# Redesigning a nanobody against a HEPN domain-containing protein

The target is a HEPN domain-containing protein from Bacillota.

Target sequence, possibly one domain of the protein: MEEKQGMVETEKQVDALLAEADRFLTTAEQTQDPTGVYENCRAAVGNLLLAYLLARGEVESPSADCTIKQLWAICIARDSEVLLLAENIGLFLDEAGSVATAEEAETILDAANEIWDFIFDSFPE

Starting nanobody, numbered sequentially rather than by an antibody scheme: QVQLVESGGGLVQAGGSLRLSCAASGFTVSTHYMYWYRQAPGKEREWVAAIDDEGDITEYADSVKGRFTISRDNAKNTVYLQMNSLKPEDTAVYYCYVVAGSSYWGQGTQVTVSA

Backbone model:
Amino acid sequence: MEEKQGMVETEKQVDALLAEADRFLTTAEQTQDPTGVYENCRAAVGNLLLAYLLARGEVESPSADCTIKQLWAICIARDSEVLLLAENIGLFLDEAGSVATAEEAETILDAANEIWDFIFDSFPE
Amino acid sequence: QVQLVESGGGLVQAGGSLRLSCAASGFTVSTHYMYWYRQAPGKEREWVAAIDDEGDITEYADSVKGRFTISRDNAKNTVYLQMNSLKPEDTAVYYCYVVAGSSYWGQGTQVTVSA
């Protein structure tokens, strides 16, 4: 009973994180401010990595106060296949990162969408 | 122009130690995640260790955890892999790796561990 309830709760938490990541990406696509694009994409990536780890039992809470750097380290340690995303994730690892031009914003948005595709495809249908 | 140059490889007896260096140019290691990989003969390249930009976060493959230590010296723009308690199965070419806009690999340094 409690194991079954815990599994349902985790699935709901993962779904909520994915839904929130989707909202951030949608906002980034509609935002014309390059800084806003970066901030929304960064938030989406954080939610995506957290969803990935939560579904695998590697974190216990959907609201862990982990940075993208910390989440990425856990991802690598548990599933080195995520290193296929290393180029895309690399754009979000700089704490002082910023985006000033529309061209930079497009690159950031493309990278975030590729991370979404990888992570979303990693869940069973 | 990004370049990574590994050094410090060699022949060592099992149980011994080696320290590998990865000298970087064309970018600043202090702002990038850095990685070590290795490739044994007839096998695919495999991840060994990772270190974040500040050196606060390190991760290791299970096969080397507790024996290998990744570190950095930002003043020298260099990343290190200290390898202790070496085993014959650690025999491989060791590569440094970075994402600095694109993926960049060093040319590798050979480590051979004899029984």
């Amino acid at each position: 009973m409690e194991e079954k309830q815990g599994m349902v709760e985790t699935e709901k938490q993962v779904d909520a994180l994915l839904a929130e990541a989707d909202r951030f990406l949608t906002t980034a696509e509609q935002t014309q401010d390059p800084t806003g694009v970066y901030e929304n994409c960064r938030a989406a990536v954080g939610n995506l990595l957290l969803a990935y780890l939560l579904a695998r039992g590697e974190v216990e809470s959907p609201s862990a106060d982990c940075t993208i750097k910390q989440l990425w380290a856990i991802c690598i340690a548990r599933d080195s296949e995520v290193l296929l995303l290393a180029e895309n994730i690399g754009l979000f690892l700089d704490e002082a990162g910023s985006v000033a031009t529309a061209e930079e914003a497009e690159t950031i948005l493309d990278a975030a969408n590729e991370i979404w595709d990888f992570i979303f495809d990693s869940f069973p249908e | 122009q990004v370049q990574l140059v590994e050094s410090g490889g060699g022949l060592v007896q099992a149980g011994g130690s080696l320290r590998l260096s990865c000298a970087a140019s064309g970018f600043t290691v202090s702002t990038h995640y850095m990685y070590w990989y290795r490739q044994a003969p007839g096998k695919e390249r495999e991840w060994v260790a990772a270190i974040d930009d500040e050196g606060d976060i390190t991760e290791y493959a299970d096969s080397v955890k507790g024996r290998f230590t990744i570190s950095r010296d930002n003043a020298k723009n260099t990343v290190y892999l200290q390898m202790n308690s070496l085993k014959p199965e650690d025999t491989a070419v060791y590569y440094c790796y970075v994402v600095a806009g694109s993926s960049y690999w060093g040319q590798g340094t050979q480590v051979t561990v004899s029984a």

All structures and binding effects described here are computed predictions, not laboratory measurements.

1. What do Tyr35→Phe and Val99→Ala do to the starting nanobody? They are predicted to diminish binding sharply, so the starting sequence remains the working design. Originally, Tyr35 hydrogen-bonds to target Trp72 and rests against Leu83, while the nanobody's Val99 meets target Ala86 and Glu87. The variant has no reliable placement, perhaps because phenylalanine lacks the hydroxyl for that bond.

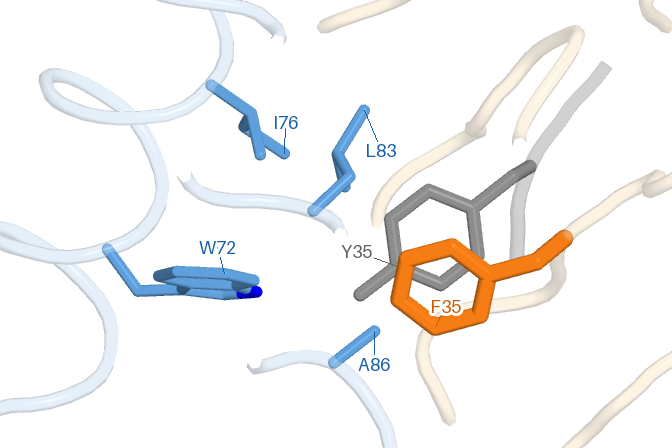
Tyr35→Phe beside target Trp72 and Leu83, with the old side chain gray, the new one orange and the target's residues blue. Each close-up shows one of several predicted models, with close polar atoms joined by dashes; some don't hold up in repeat predictions, and the text doesn't count them.

2. How does the nanobody fare with Tyr33→Phe and Ile57→Arg? Predicted affinity is about the same, and neither replacement is kept. Phe33 gives up a hydrogen bond to the backbone of target Lys69, but still lies against Lys69, Trp72 and Leu93 and adds Ala73. Position 57 moves from target Lys69 and Gln70 to Ala73 and Ile74, bringing its new positive charge near Arg78. Gains and losses may cancel.

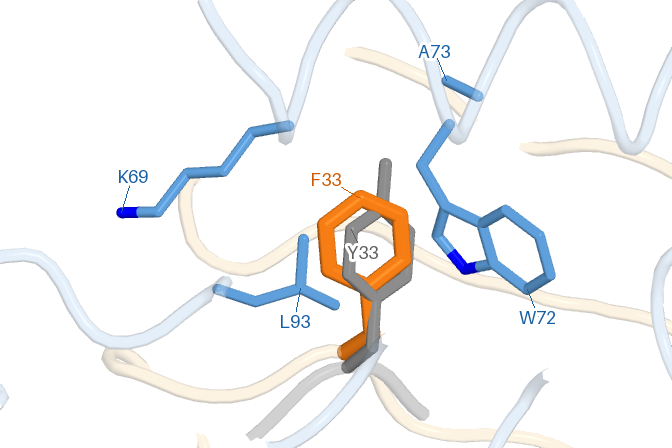
Tyr33→Phe among target Lys69, Trp72, Ala73 and Leu93.

3. What about Tyr97→Val and Ser103→Trp in CDR3, the third binding loop? This variant ranks far worse and is dropped. Tyr97 only grazes target Ala86, as Ser103 does target Glu87. Such light contacts do not explain the loss, and the new complex is too uncertain to interpret.

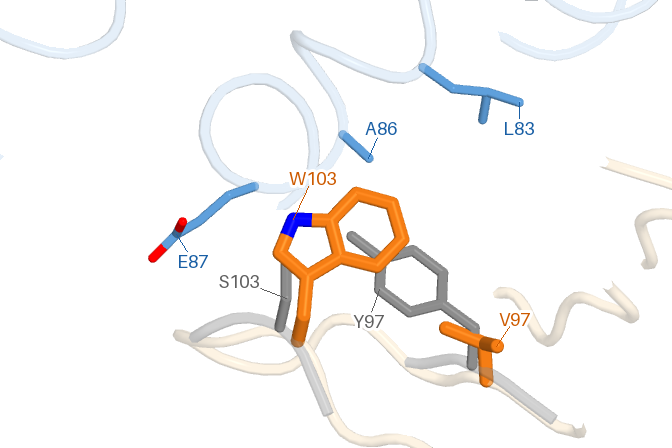
Tyr97→Val and Ser103→Trp near target Leu83, Ala86 and Glu87.

4. What follows from Tyr33→Leu with Glu54→Gln? Predicted affinity is much lower, with no dependable binding arrangement, and the working design stands. Neutralizing Glu54 should ease repulsion from target Glu95, so suspicion falls on the nanobody's Leu33. It may lack the broad, flat surface that an aromatic ring offers target Lys69, Trp72 and Leu93.

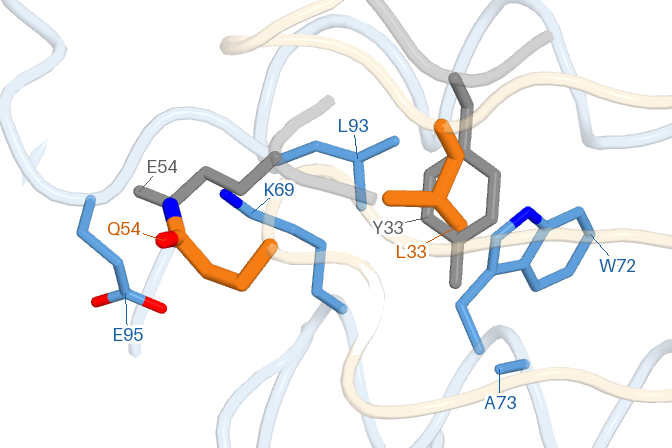
Tyr33→Leu and Glu54→Gln with target Lys69, Trp72, Leu93 and Glu95.

5. Does pairing Ile57→Gln with Ser102→Ile make a difference? The variant is expected to be a far weaker binder and is set aside. Polar glutamine may be a poor substitute where Ile57 leans on target Lys69 and Gln70, whereas the nanobody's Ser102 hardly reaches target Glu87. Without a trustworthy structure, the cause stays open.

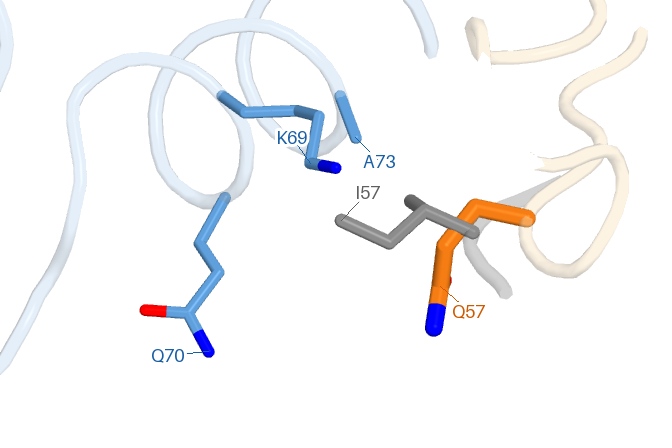
Ile57→Gln beside target Lys69, Gln70 and Ala73.

6. What happens with Tyr33→Ile and Tyr97→Trp? The pair is expected to reduce affinity greatly and is discarded. Position 33 again loses its ring against target Trp72, while position 97 gains bulk near target Ala86. Either could be why the nanobody finds no convincing fit.

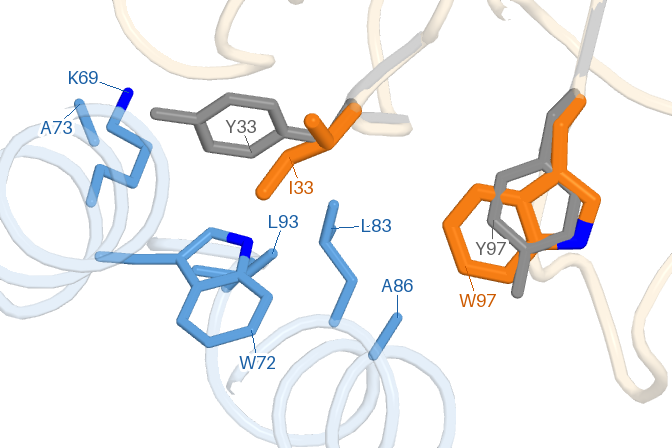
Tyr33→Ile and Tyr97→Trp, overlaid on the earlier pose, near target Lys69, Trp72, Leu83 and Ala86.

7. How do the acidic replacements Asp53→Glu and Ile57→Asp compare with the working design? They rank far worse, with an uncertain pose, and are not kept. Asp53 forms a salt bridge, a pairing of opposite charges, with target Lys69. Glutamate keeps the charge but alters the reach, and aspartate at 57 probably sacrifices nonpolar contact with that same lysine.

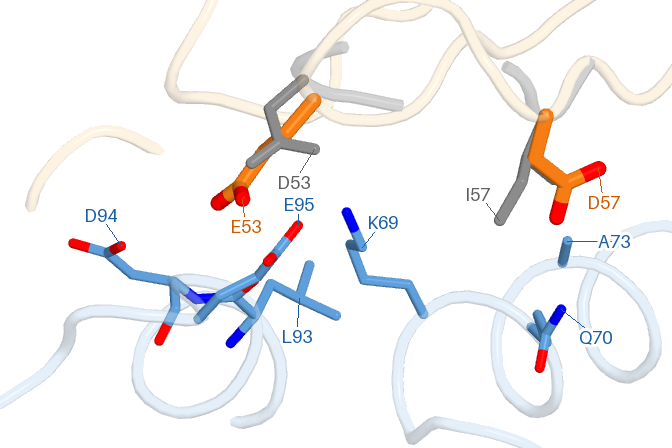
Asp53→Glu and Ile57→Asp, overlaid on the earlier pose, near target Lys69, Gln70, Asp94 and Glu95.

8. Where do Tyr35→Ile and Ser103→Arg lead? Predicted affinity is far lower, so the working design is unchanged. Arginine might in principle pair with target Glu87, but no credible complex emerges. Isoleucine cannot reproduce the tyrosine's hydrogen bond to target Trp72, a plausible cause shared with the first variant.

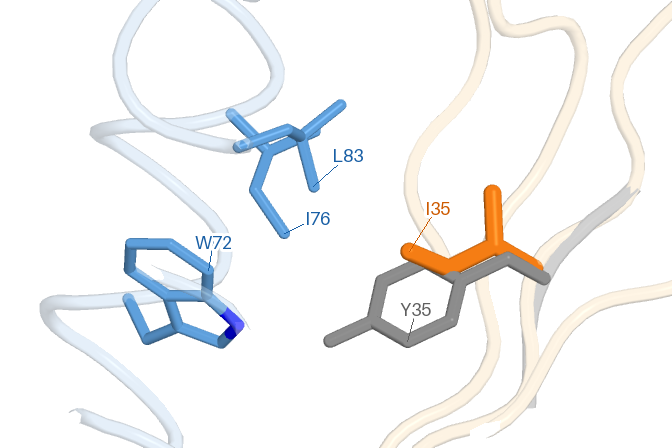
Tyr35→Ile, overlaid on the earlier pose, beside target Trp72, Ile76 and Leu83.

9. What is the effect of Glu54→Gly and Val99→Leu? They are predicted to diminish binding severely and are left behind. Glycine removes a negative charge near target Glu95 but may loosen its loop, and leucine may crowd target Ala86 and Glu87, where valine fits. The modelled placement is too doubtful to tell.

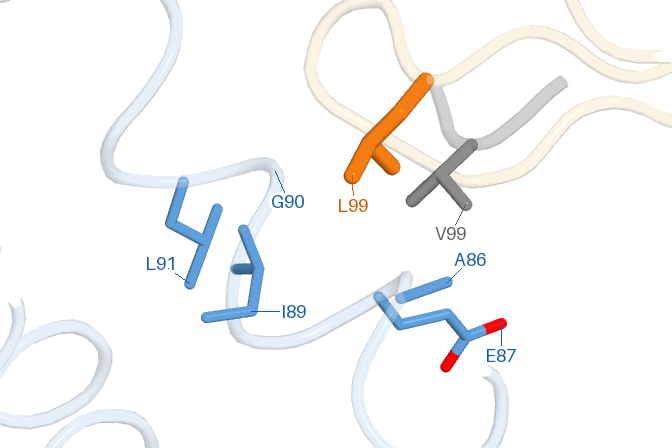
Val99→Leu near target Ala86, Glu87 and Gly90.

10. And if the replacements are Tyr97→Leu and Val99→His? This variant is expected to be a much weaker binder, has no settled pose and is dropped. Both positions face target Ala86. Histidine is larger and more polar than valine, so limited room at 99 is again a possible explanation.

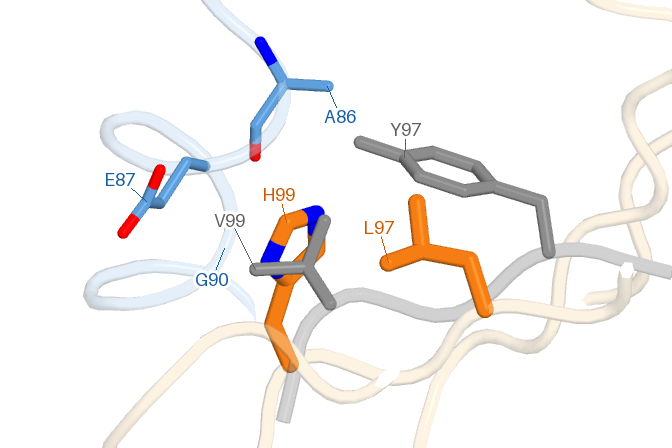
Tyr97→Leu and Val99→His with target Ala86, Glu87 and Gly90.

11. What comes of two alanines, Asp53→Ala and Val99→Ala? They are predicted to boost binding, and the variant becomes the working design. Ala53 loses the salt bridge to target Lys69, and the nanobody's Ala99 touches only target Glu87. An unfavorable approach between nanobody Lys65 and target Arg78 also disappears. A smaller residue at 99 may let the loop settle, though the contacts do not establish this. Its tolerance here points to Tyr35→Phe as the first variant's problem.

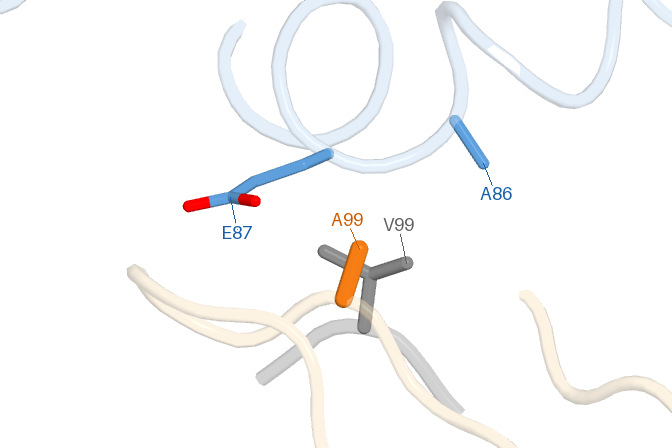
Val99→Ala beside target Ala86 and Glu87.

12. How does this design respond to Tyr33→Phe and the reversal Ala53→Asp? Predicted affinity is higher, and both are carried forward. Phe33 keeps the ring against target Lys69, Trp72 and Leu93 without the backbone hydrogen bond. The nanobody's Asp53 regains its salt bridge to target Lys69, although Ile57 of the nanobody slips off that lysine. The restored bridge is a plausible contributor, but its effect is not isolated.

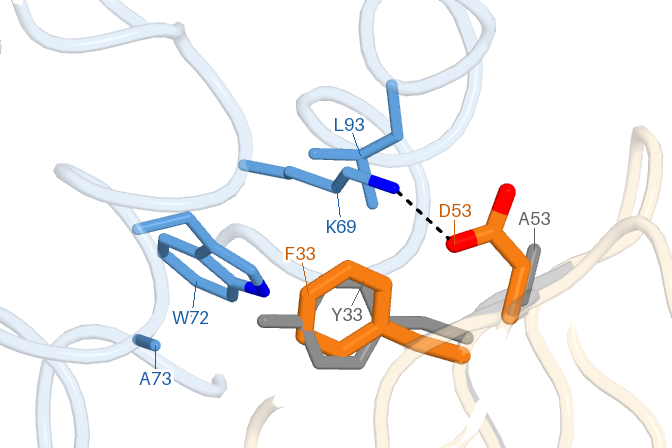
Tyr33→Phe and Ala53→Asp among target Lys69, Trp72 and Leu93.

13. What do Gly101→Leu and Ser102→Ala bring to CDR3? The variant ranks far worse and is not adopted. Gly101 skims target Glu87 and Leu91, whereas leucine skims only the latter. Position 102 stays marginal, and nanobody Ser103 gains contact with target Glu87. These small shifts do not explain the drop, but the loop may need glycine's backbone flexibility.

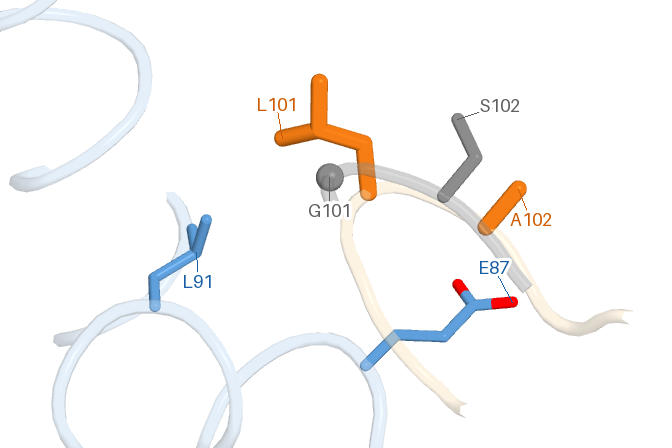
Gly101→Leu and Ser102→Ala near target Glu87 and Leu91.

14. What if the loop takes on charges, through Ser102→Lys and Ser103→Asp? This is expected to reduce affinity substantially, so both serines stay. Ser103 hydrogen-bonds to target Glu87, and aspartate trades that bond for likely repulsion between two acids. The new lysine scarcely reaches that glutamate, and added contact from nanobody Ala99 apparently cannot compensate.

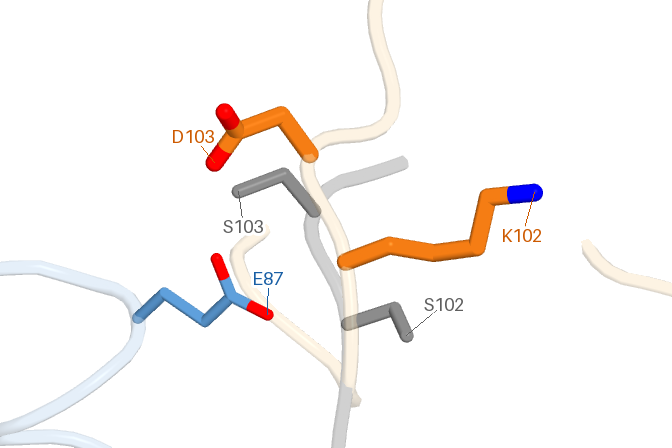
Ser102→Lys and Ser103→Asp beside target Glu87.

15. How do Tyr35→Gly and Ser103→Asn play out? Predicted affinity is much lower, no reliable complex forms, and neither is retained. Glycine removes the whole side chain that meets target Trp72 and Leu83. Asparagine may also disturb the serine's hydrogen bond to target Glu87, so two anchors could be affected at once.

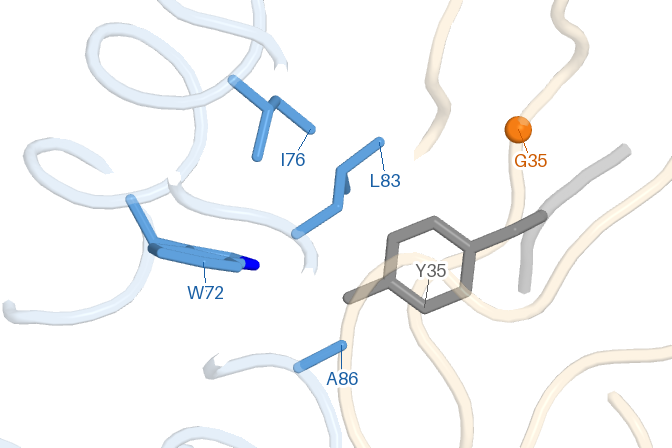
Tyr35→Gly with target Trp72, Ile76 and Leu83.

16. What results from Tyr97→Arg and Ser102→Asn? They are expected to enhance affinity and join the working design. Tyr97 rests on target Ala86, while arginine lightly brushes Leu83, Ala86 and Glu87. The nanobody's Asn102 stays peripheral. Elsewhere, its Ile57 and Ala99 regain target Lys69 and Ala86, respectively, though its Asp53 nears the like-charged target Asp94. Better seating or loose attraction between the arginine and target Glu87 could help, but no salt bridge appears there.

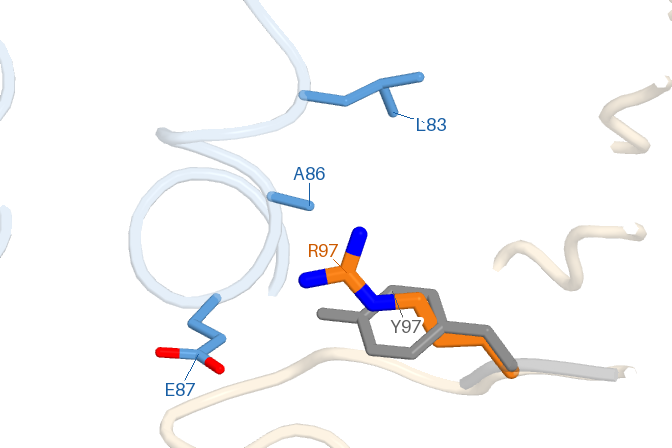
Tyr97→Arg near target Leu83, Ala86 and Glu87.

17. What changes with Tyr35→Asn and Asp53→Ser? The variant is expected to be a far weaker binder and is rejected. Its position on the target is unresolved, but asparagine is probably too short to stand in for tyrosine at target Trp72 and Leu83, and serine cannot form a salt bridge with Lys69.

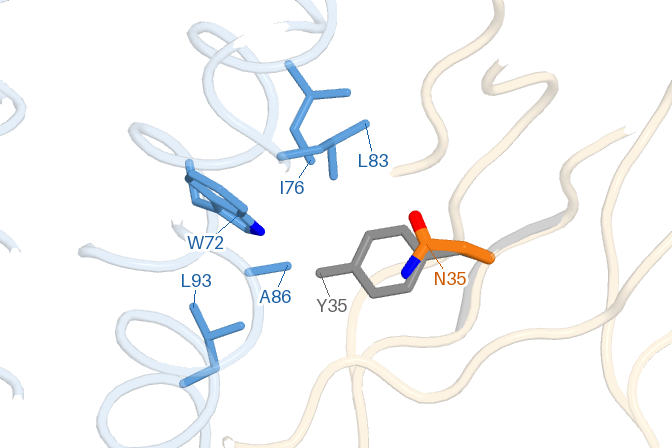
Tyr35→Asn, overlaid on the earlier pose, beside target Trp72, Ile76 and Leu83.

18. How does Ala99→Val do alongside Gly101→Arg? It ranks far worse, and the working design holds. Valine touches target Ala86 and Glu87 just as alanine does. Arginine, however, loses the glycine's backbone-to-backbone hydrogen bond with Glu87 and finds no lasting partner, while nanobody Ala100 leaves target Gly90. This suggests a distorted loop, to which either replacement could contribute.

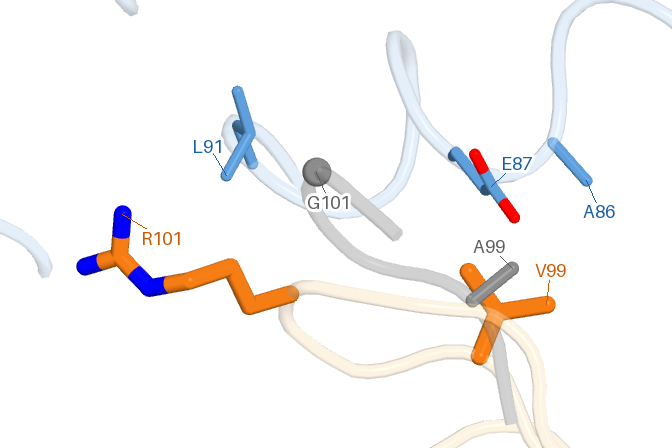
Ala99→Val and Gly101→Arg with target Ala86, Glu87 and Leu91.

19. What do Asp53→Tyr and Gly101→Asn do together? They are predicted to diminish binding greatly and are not kept. Tyr53 lies against target Lys69 and Leu93 and hydrogen-bonds to the latter's backbone, while the asparagine meets target Leu91. These gains seem not to repay the lost salt bridge to Lys69, the lost backbone bond to Glu87, and nanobody Ala100's departure from target Gly90.

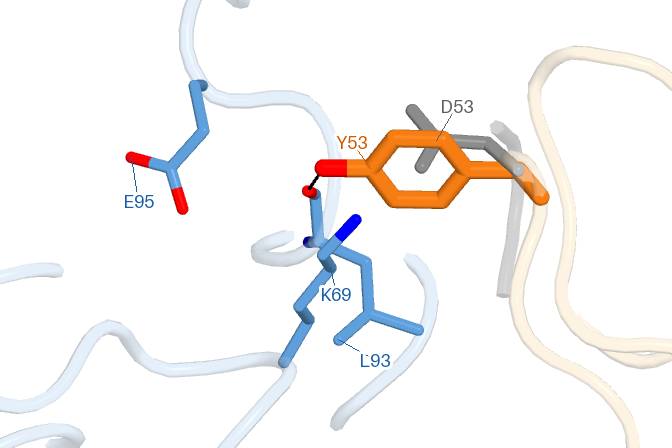
Asp53→Tyr near target Lys69, Leu93 and Glu95.

The best design overall is variant 16, which carries Tyr33→Phe, Tyr97→Arg, Val99→Ala and Ser102→Asn. It ranks far better than the starting nanobody, and its interface is predicted with confidence.

Final sequence: QVQLVESGGGLVQAGGSLRLSCAASGFTVSTHFMYWYRQAPGKEREWVAAIDDEGDITEYADSVKGRFTISRDNAKNTVYLQMNSLKPEDTAVYYCRVAAGNSYWGQGTQVTVSA

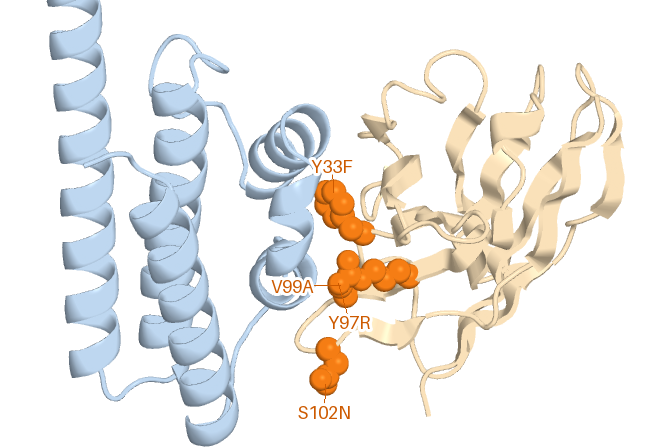
The whole final complex, with the target pale blue, the nanobody pale orange and the side chains that differ from the start as orange spheres.

What does this target want from a binder? Because every variant pairs two replacements, lessons about single positions are inferences. The predictions favor aromatic rings against the target's helical surface: phenylalanine or tyrosine at nanobody position 33, facing target Lys69, Trp72 and Leu93, and tyrosine at 35, hydrogen-bonding to Trp72. The nanobody's Trp47 extends this patch over target Ile76 and Leu83, with further packing from its own Ile57 and Glu59.

Around target Lys69, the predictions favor acidic side chains. Nanobody Asp52, Asp53 and Glu54 all form salt bridges with it in the final model, although one improved design does without Asp53. Near target Ala86, Glu87 and Gly90, they favor small CDR3 residues: Ala99 and Ala100 for close contact, Gly101 for a backbone hydrogen bond, and Ser103 for hydrogen bonds to the target's glutamate. Arg97 and Asn102 are favored as a pair at the edge of the nanobody's interface.

The changes to avoid are those that accompany large predicted losses: replacing Tyr35 or Gly101, removing the ring at 33, adding bulk at 99, putting glutamine or aspartate at 57, and replacing Ser103, particularly with an acid that faces target Glu87.